Fitting a minibinder to a Trichinella lipid-recognition protein

How can a small helical protein grip a surface where leucine, phenylalanine and proline lie among lysines and backbone polar groups? Burying nonpolar atoms releases ordered water, but burying polar ones costs energy unless they find new partners. This site on the MD-2-related lipid-recognition domain-containing protein from Trichinella poses that problem.

Target sequence: MRWKAFGFVMLFLWNISTKKSFGCEAPNSIDKTIYHANCNLKTPAIFHIEKVVSRDENGNLSYPVNVGEKILYFDITGRNEGEEVHNLLLDLQLQQYVGYGERNCKWKTLPLSPFLKNINPGIGITVPHGDVALPIKFSLHGFGPIICLLSDWGFYALNILIKDGFEKVSTPLGCLRVEFQIRK

Starting binder, 69 residues: NSAEPQLRELFRHFPERMGAPAPDGGKLTLEEIEARFRDLLLALRDFVKDNPRARRVVESWIEAFERAQ

In silico complex, binder last:
Amino acid sequence: MRWKAFGFVMLFLWNISTKKSFGCEAPNSIDKTIYHANCNLKTPAIFHIEKVVSRDENGNLSYPVNVGEKILYFDITGRNEGEEVHNLLLDLQLQQYVGYGERNCKWKTLPLSPFLKNINPGIGITVPHGDVALPIKFSLHGFGPIICLLSDWGFYALNILIKDGFEKVSTPLGCLRVEFQIRK
Amino acid sequence: NSAEPQLRELFRHFPERMGAPAPDGGKLTLEEIEARFRDLLLALRDFVKDNPRARRVVESWIEAFERAQ
């Protein structure tokens, strides 16, 4: 009887090690690693993302994503089925996974989309045709007030619409959803 | 941190993002930009209503914004 109670306590402690936010369990195991998916477009996507990892400035895997740093480092691999793109622009939508208790958890969109349109992901980013490996550096400069609103250890998602900045009528080149945990 | 510097930083970035022409093709006036910014602050307040820490931050931004009017 005492040994059964000990086994139950050890199993309970193991499950408590899962990070929670707003009483919600991590969706898609994002307490452990980044999750990504190519989202659907009305037209066939030209950019296809295969892998996303978060790193520190020294190139080591670094997770949860530390939004207390000045620069975020991501390695992205994928494929460009179209012509080389020189003027990459991003439209971002930020969501947080929130709820009361595990049954009411859902993604909610922060009303920040006006701040998150036509984002340039960095000077000199060119996406050639074919298989690509892009070491992305994303500066958090200017995002301090938004970061102030974020919950430490919270679960977040970015819906990323990838555009060619040289086209007036922007047909999206690709669509990427990234889900992750932050720390501050 | 004080609400006023955070609000000023957020507003500084806001005009660049909202610089697209009005639906009728004209430029937004400062009053129109400020009205849209107020609406965004109120939407943020609603979003964070169940998070006491974040709610206090956004409410302090709204108070600082109203004081600056």

Every structure here is predicted, and every verdict on binding is computed from those structures rather than measured.

At the start, the binder's first helix lies against target Pro114, Phe115, Gly142, Pro145 and Ile146. Its second reaches target Lys108 through Pro111, and its third gathers around target Leu149. Each round makes substitutions in the baseline, the best design so far.

What happens with p.His13Phe in helix 1 and p.Val48Phe in helix 2? By the model, the design is more likely to bind, and it becomes the baseline. Binder Phe13 rests against target Gly142, as histidine did. Phe48 reaches target Leu149, whereas valine had no lasting contact, and binder Arg53 gains a hydrogen bond to that leucine's backbone. Extra nonpolar burial plausibly helps, though neither substitution can be credited alone.

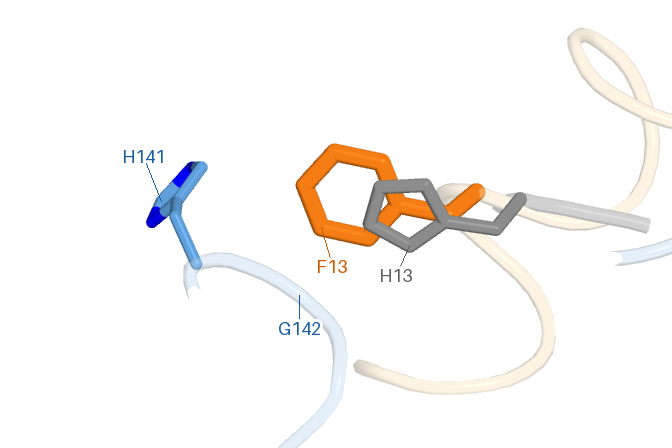
The p.His13Phe substitution beside target His141 and Gly142, with the old side chain gray, the new one orange and target residues blue. These views use one predicted model apiece and draw its polar contacts as dashes; a bond that most other predictions lack is treated as absent in the text.

How does the binder fare with p.Asn51Ser in a loop and p.Trp61Thr in helix 3? It is far less likely to bind in the model, which cannot place it reliably, so the baseline stands. Binder Asn51 only grazed target Ser151, but Trp61 covered target Pro145 and Leu149. Trading that broad ring for a small polar side chain is the likelier cause, although serine may contribute.

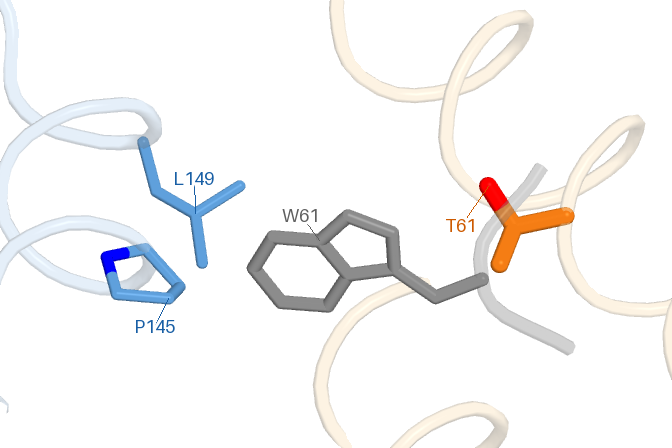
The p.Trp61Thr substitution, laid onto the earlier pose, near target Pro145 and Leu149.

What follows from p.Leu10Asn in helix 1 with p.Arg53Asn in helix 3? Predicted binding becomes less likely, and neither is kept. Binder Leu10 nestled among target Phe115, Pro145 and Ile146, while asparagine merely brushes target Gly142 and Pro145. Binder Arg53 hydrogen-bonded to the backbone of target Cys148, Leu149 and Leu150, but the shorter Asn53 finds no regular partner. The pose shifts, and either loss could be responsible.

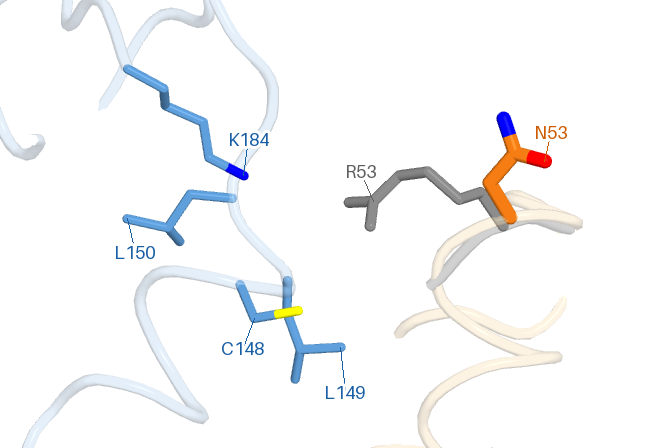
The p.Arg53Asn substitution with target Cys148, Leu149, Leu150 and Lys184.

What if helix 1 takes p.Glu9Met and p.Leu10Asp? The model judges this variant less likely to bind, and it is set aside. Binder Glu9 and Leu10 both leaned on target Pro145, and in the shifted pose neither replacement holds a contact. Aspartate is costly to strip of water, so it probably suits leucine's nonpolar niche poorly, though methionine's share is unknown.

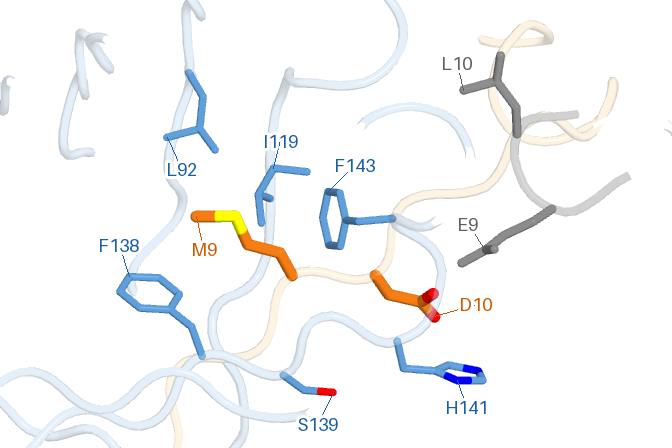
The p.Glu9Met and p.Leu10Asp substitutions, with the old binder laid onto the new pose, near target Leu92, Ile119, Phe138, Ser139, His141 and Phe143.

How does helix 2 respond to p.Ala43Tyr and p.Phe48His? The design is computed to be much less likely to bind, and both are dropped. No dependable pose emerges. Binder Ala43 sat against target Pro111, where tyrosine may not fit, and histidine offers target Leu149 a more polar partner than Phe48 did. Either effect could matter.

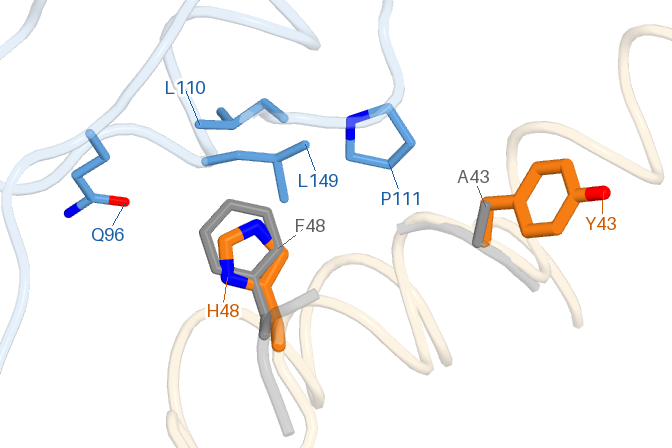
The p.Phe48His and p.Ala43Tyr substitutions with target Gln96, Leu110, Pro111 and Leu149.

What about p.Ala43Val and p.Phe48Met at the same positions? Again the model finds binding far less likely and yields no trustworthy pose, leaving the baseline unchanged. Both replacements are nonpolar, so polarity cannot explain both rounds. Branched valine may crowd target Pro111 or strain the helix, and flexible methionine may cover target Leu149 less well. The starting binder docked without Phe48, which casts suspicion on position 43 without proving the case.

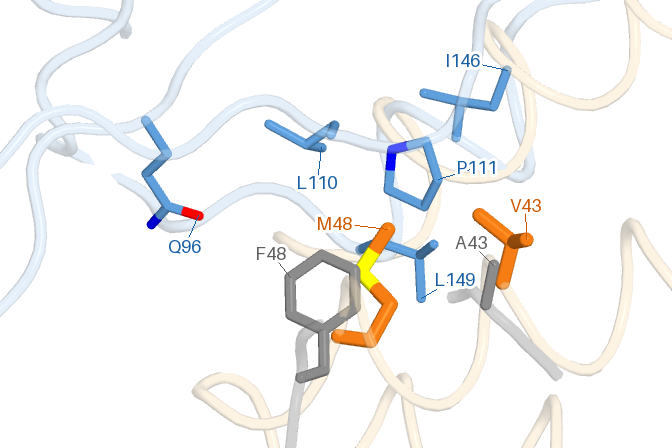
The p.Phe48Met and p.Ala43Val substitutions, laid onto the earlier pose, near target Pro111, Ile146 and Leu149.

Where do p.Phe13Ile in helix 1 and p.Leu40Phe in helix 2 lead? The variant is about as likely to bind, by the model, and is not adopted. Binder Ile13 keeps target Gly142 and adds Phe115 and Phe143, while Phe40 keeps target Phe115 and trades Pro114 for Leu112. Binder Phe47 gains a backbone hydrogen bond to target Lys108, but binder Leu10 loses target Phe115. The gains and losses may cancel.

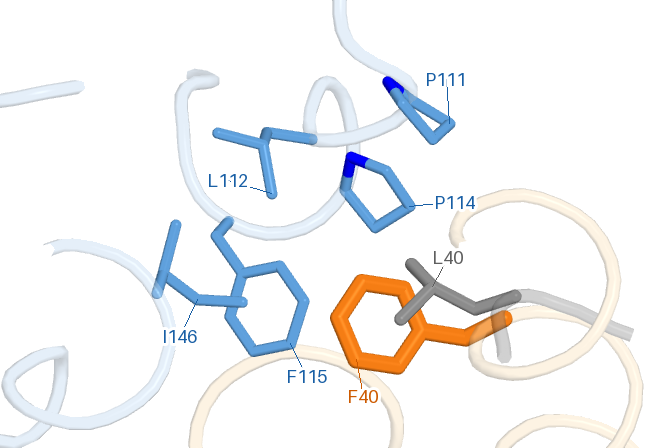
The p.Leu40Phe substitution among target Pro111, Leu112, Pro114, Phe115 and Ile146.

What does p.Phe47Asp do in helix 2? It makes the design far less likely to bind in the prediction and is discarded. Binder Phe47 lay along target Lys108, Thr109, Leu110 and Pro111, and with aspartate no convincing pose remains. Any attraction to the lysine apparently cannot replace the ring's broad nonpolar face.

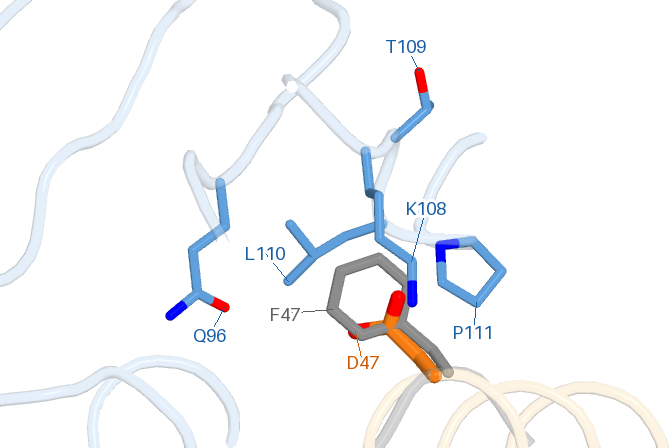
The p.Phe47Asp substitution, laid onto the earlier pose, beside target Gln96 and Lys108 through Pro111.

What comes of p.Asn51Asp, in the loop after helix 2? The model rates this design more likely to bind, making it the new baseline. Asparagine skimmed target Ser151, whereas aspartate settles against target Tyr100. The two side chains are nearly the same size, so the added negative charge may favor a different seating of the loop, although no salt bridge appears.

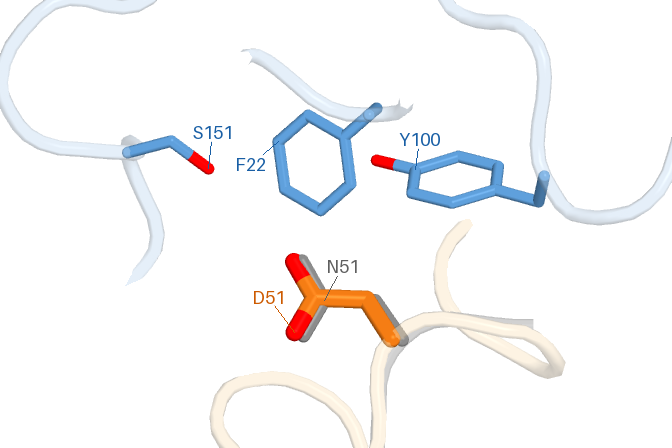
The p.Asn51Asp substitution with target Phe22, Tyr100 and Ser151.

How do the aromatic exchanges p.Phe13Tyr and p.Phe47Trp turn out? They leave the design less likely to bind, by the model, so both phenylalanines stay. Binder Tyr13 still meets target His141 and Gly142, and Trp47 still spans target Lys108 through Pro111. Elsewhere, binder Leu44 and Asp50 lose touch with target Leu149 and Tyr100, respectively, and binder Arg53 loses its hydrogen bond to target Leu149. One or both larger rings may nudge neighbors out of place.

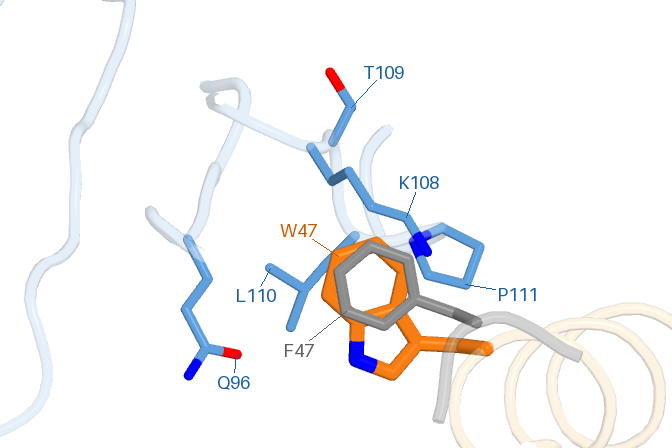
The p.Phe47Trp substitution beside target Gln96 and Lys108 through Pro111.

What is the effect of p.Pro15Ala in helix 1 and p.Thr29Ser in a loop? Binding is predicted to be more likely, and both enter the baseline. Neither position steadily touches the target before or after. However, binder Phe13 adds target Phe115 and Phe143, and binder Arg17 hydrogen-bonds to the backbone of target Lys117, while binder Val57 loses target Cys148. Proline lacks the amide hydrogen that helices use, so removing it may let helix 1 settle, though serine's part is not separated out.

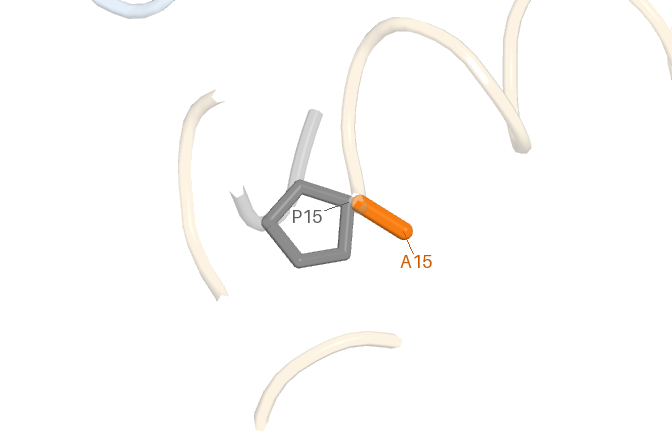
The p.Pro15Ala substitution, with no target residue close enough to draw.

Suppose helix 1 receives p.Phe14Tyr and helix 3 p.Val57Arg: what changes? The modelled likelihood of binding is much the same, and the baseline holds. Binder Tyr14 keeps target Pro114 and Phe115, and Arg57 keeps target Leu149. Tyrosine preserves the ring, and arginine's hydrocarbon stem can presumably stand in for valine.

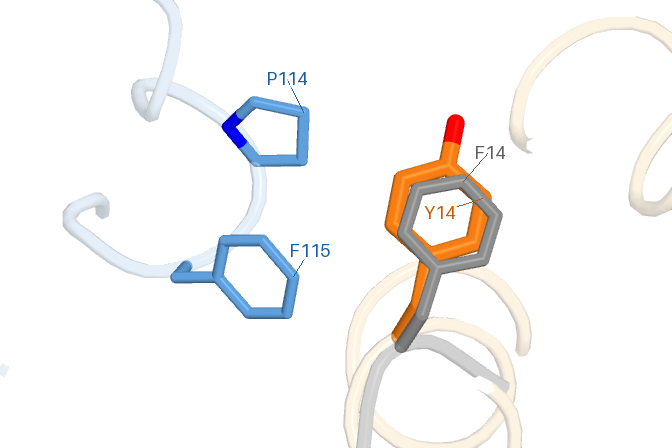
The p.Phe14Tyr substitution with target Pro114 and Phe115.

What results from p.Leu10Lys together with p.Arg53Leu? This pair is less likely to bind, according to the model, and is not retained. Binder Lys10 keeps target Pro145 but loses Phe115 and Ile146, and other contacts along helix 1 rearrange. Leu53 has no side-chain donor for the target backbone that arginine engaged. Poorer nonpolar fit and missing hydrogen bonds are both plausible causes.

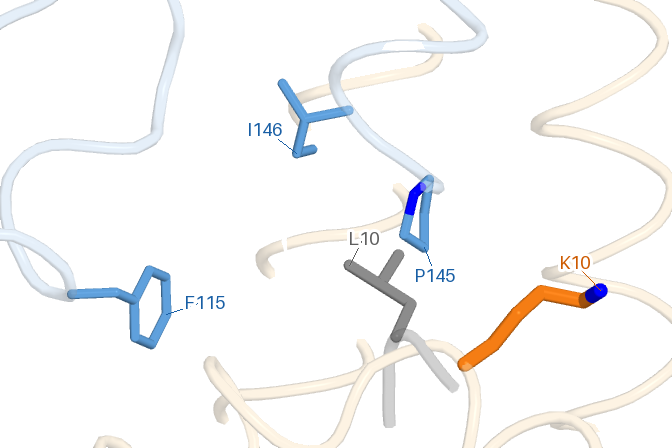
The p.Leu10Lys substitution with target Phe115, Pro145 and Ile146.

How does the loop substitution p.Asp50His compare? The model sees little difference in the chance of binding, so Asp50 stays. Histidine still rests against target Tyr100 but lacks the backbone hydrogen bond seen with aspartate. That bond may be worth little, or contact between the rings may compensate.

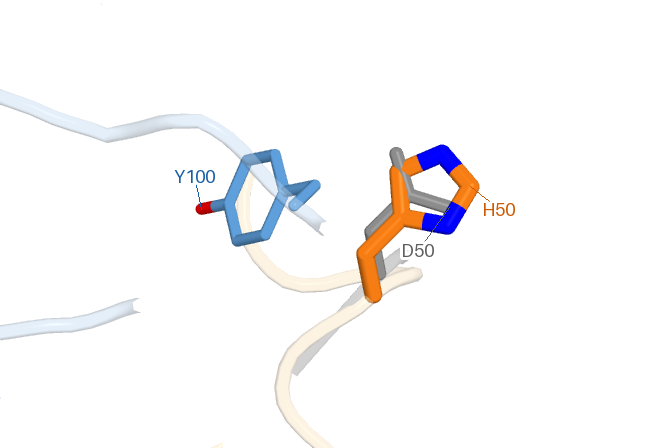
The p.Asp50His substitution beside target Tyr100.

What do p.Leu7Ala in helix 1 and p.Phe47Tyr in helix 2 produce? The design is predicted to be about as likely to bind as the baseline, which remains. Binder position 7 has no persistent contact with either side chain. Tyr47 preserves the contacts with target Lys108 through Pro111 and adds a hydrogen bond to target Gln96, while binder Ala54 loses target Leu149.

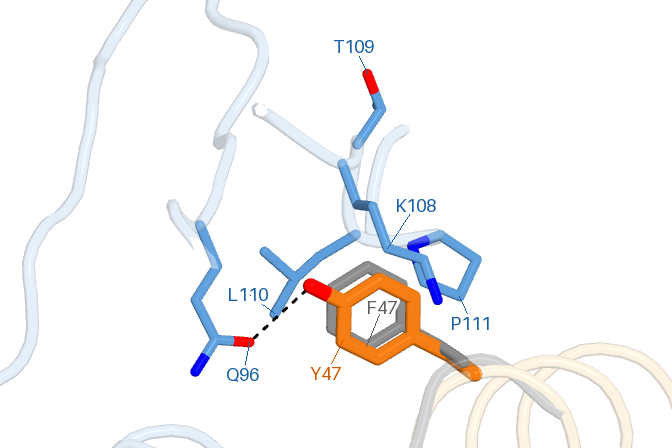
The p.Phe47Tyr substitution beside target Gln96 and Lys108 through Pro111.

And p.Phe47Tyr alone? Its computed likelihood of binding is also essentially unchanged, and it is not carried forward. The same bond to target Gln96 forms and the same binder Ala54 contact disappears, so both trace to tyrosine, and shortening Leu7 seems to have mattered little. The new bond may only repay the lost contact and the cost of dehydrating a hydroxyl.

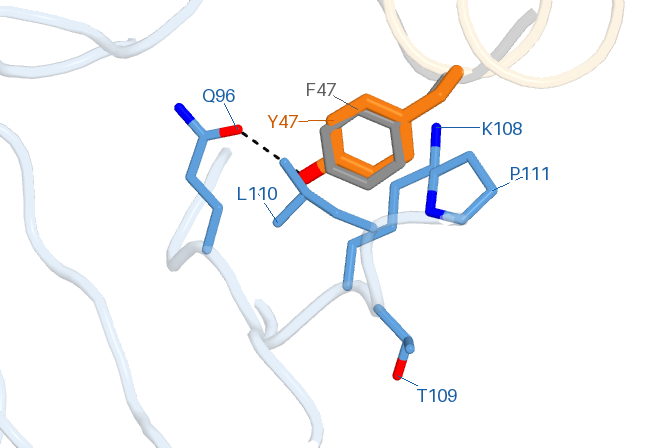
The p.Phe47Tyr substitution with target Gln96, Lys108, Thr109, Leu110 and Pro111.

What does p.Leu10Gln do by itself? By the model, it makes binding less likely, so leucine stays. Glutamine keeps target Pro145 and Ile146 and hydrogen-bonds to the backbone of target Gly142, but loses target Phe115. This round isolates binder position 10 and suggests that nonpolar burial there outweighs a hydrogen bond, consistent with the asparagine, aspartate and lysine variants.

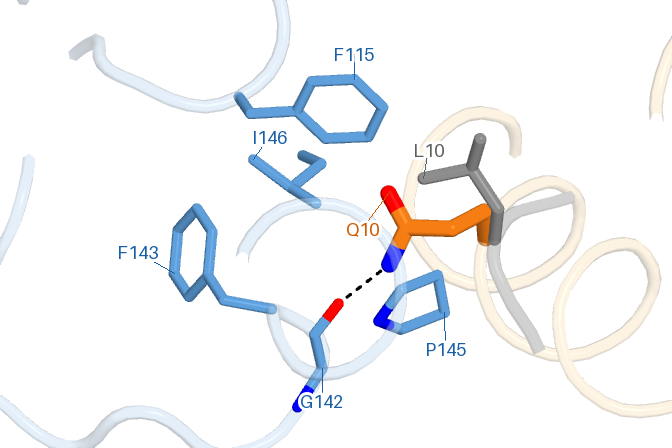
The p.Leu10Gln substitution among target Phe115, Gly142, Phe143, Pro145 and Ile146.

What if p.Leu10Gln is joined by p.Arg17Phe, also in helix 1? The model makes this variant far less likely to bind than the baseline, and it is rejected. Gln10 again touches target Pro145 and Ile146 without Phe115. Binder Phe17 meets target Pro114 and Phe115 but forfeits arginine's hydrogen bond to the backbone of target Lys117. The drop exceeds that for glutamine alone, suggesting that Arg17 matters, at least alongside Gln10.

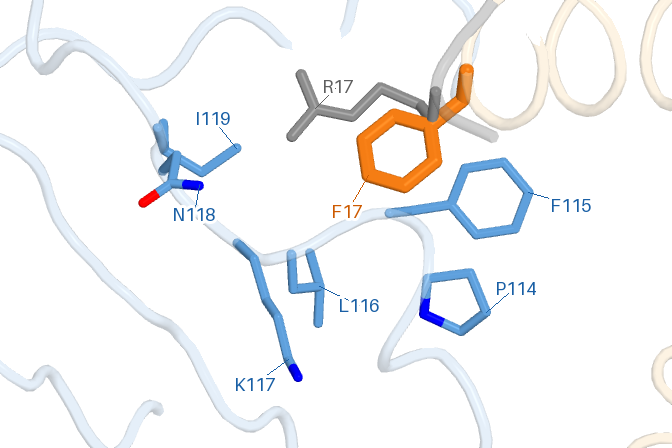
The p.Arg17Phe substitution beside target Pro114 through Ile119.

The best design overall carries p.His13Phe, p.Pro15Ala, p.Thr29Ser, p.Val48Phe and p.Asn51Asp. By the model, it is far more likely to bind than the starting design, and its interface is predicted with confidence.

Final binder: NSAEPQLRELFRFFAERMGAPAPDGGKLSLEEIEARFRDLLLALRDFFKDDPRARRVVESWIEAFERAQ

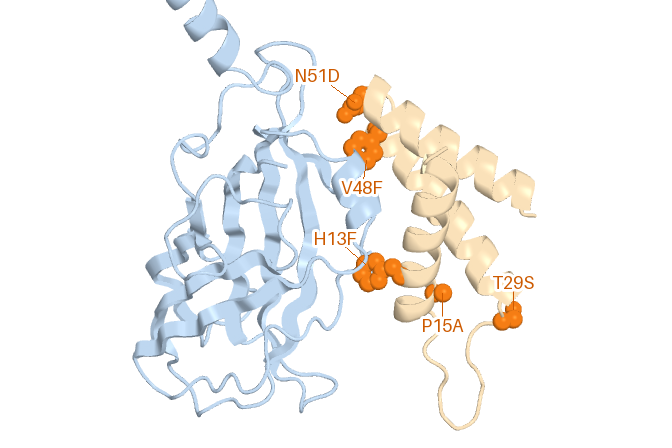
The whole final complex, with the target pale blue, the binder pale orange and side chains that differ from the start as orange spheres.

What, then, does this target want? The predictions favor a nonpolar core, with binder Leu10 against target Phe115, Pro145 and Ile146, and phenylalanine or tyrosine at binder position 47 along target Lys108 through Pro111. Paired substitutions give less certain support to a nonpolar residue at binder position 13, small Ala43 against target Pro111, and aromatic Phe48 and Trp61 around target Leu149.

Around that core, the predictions favor binder Asp51 near target Phe22 and Tyr100, probably Arg17 and Arg53 as donors to the target backbone, and possibly a first helix without Pro15. Binder positions 14, 40, 50 and 57 appear to tolerate the replacements tried. The predictions argue against polar or charged side chains at position 10 and aspartate at 47, and more tentatively against enlarging Ala43 or shrinking Trp61.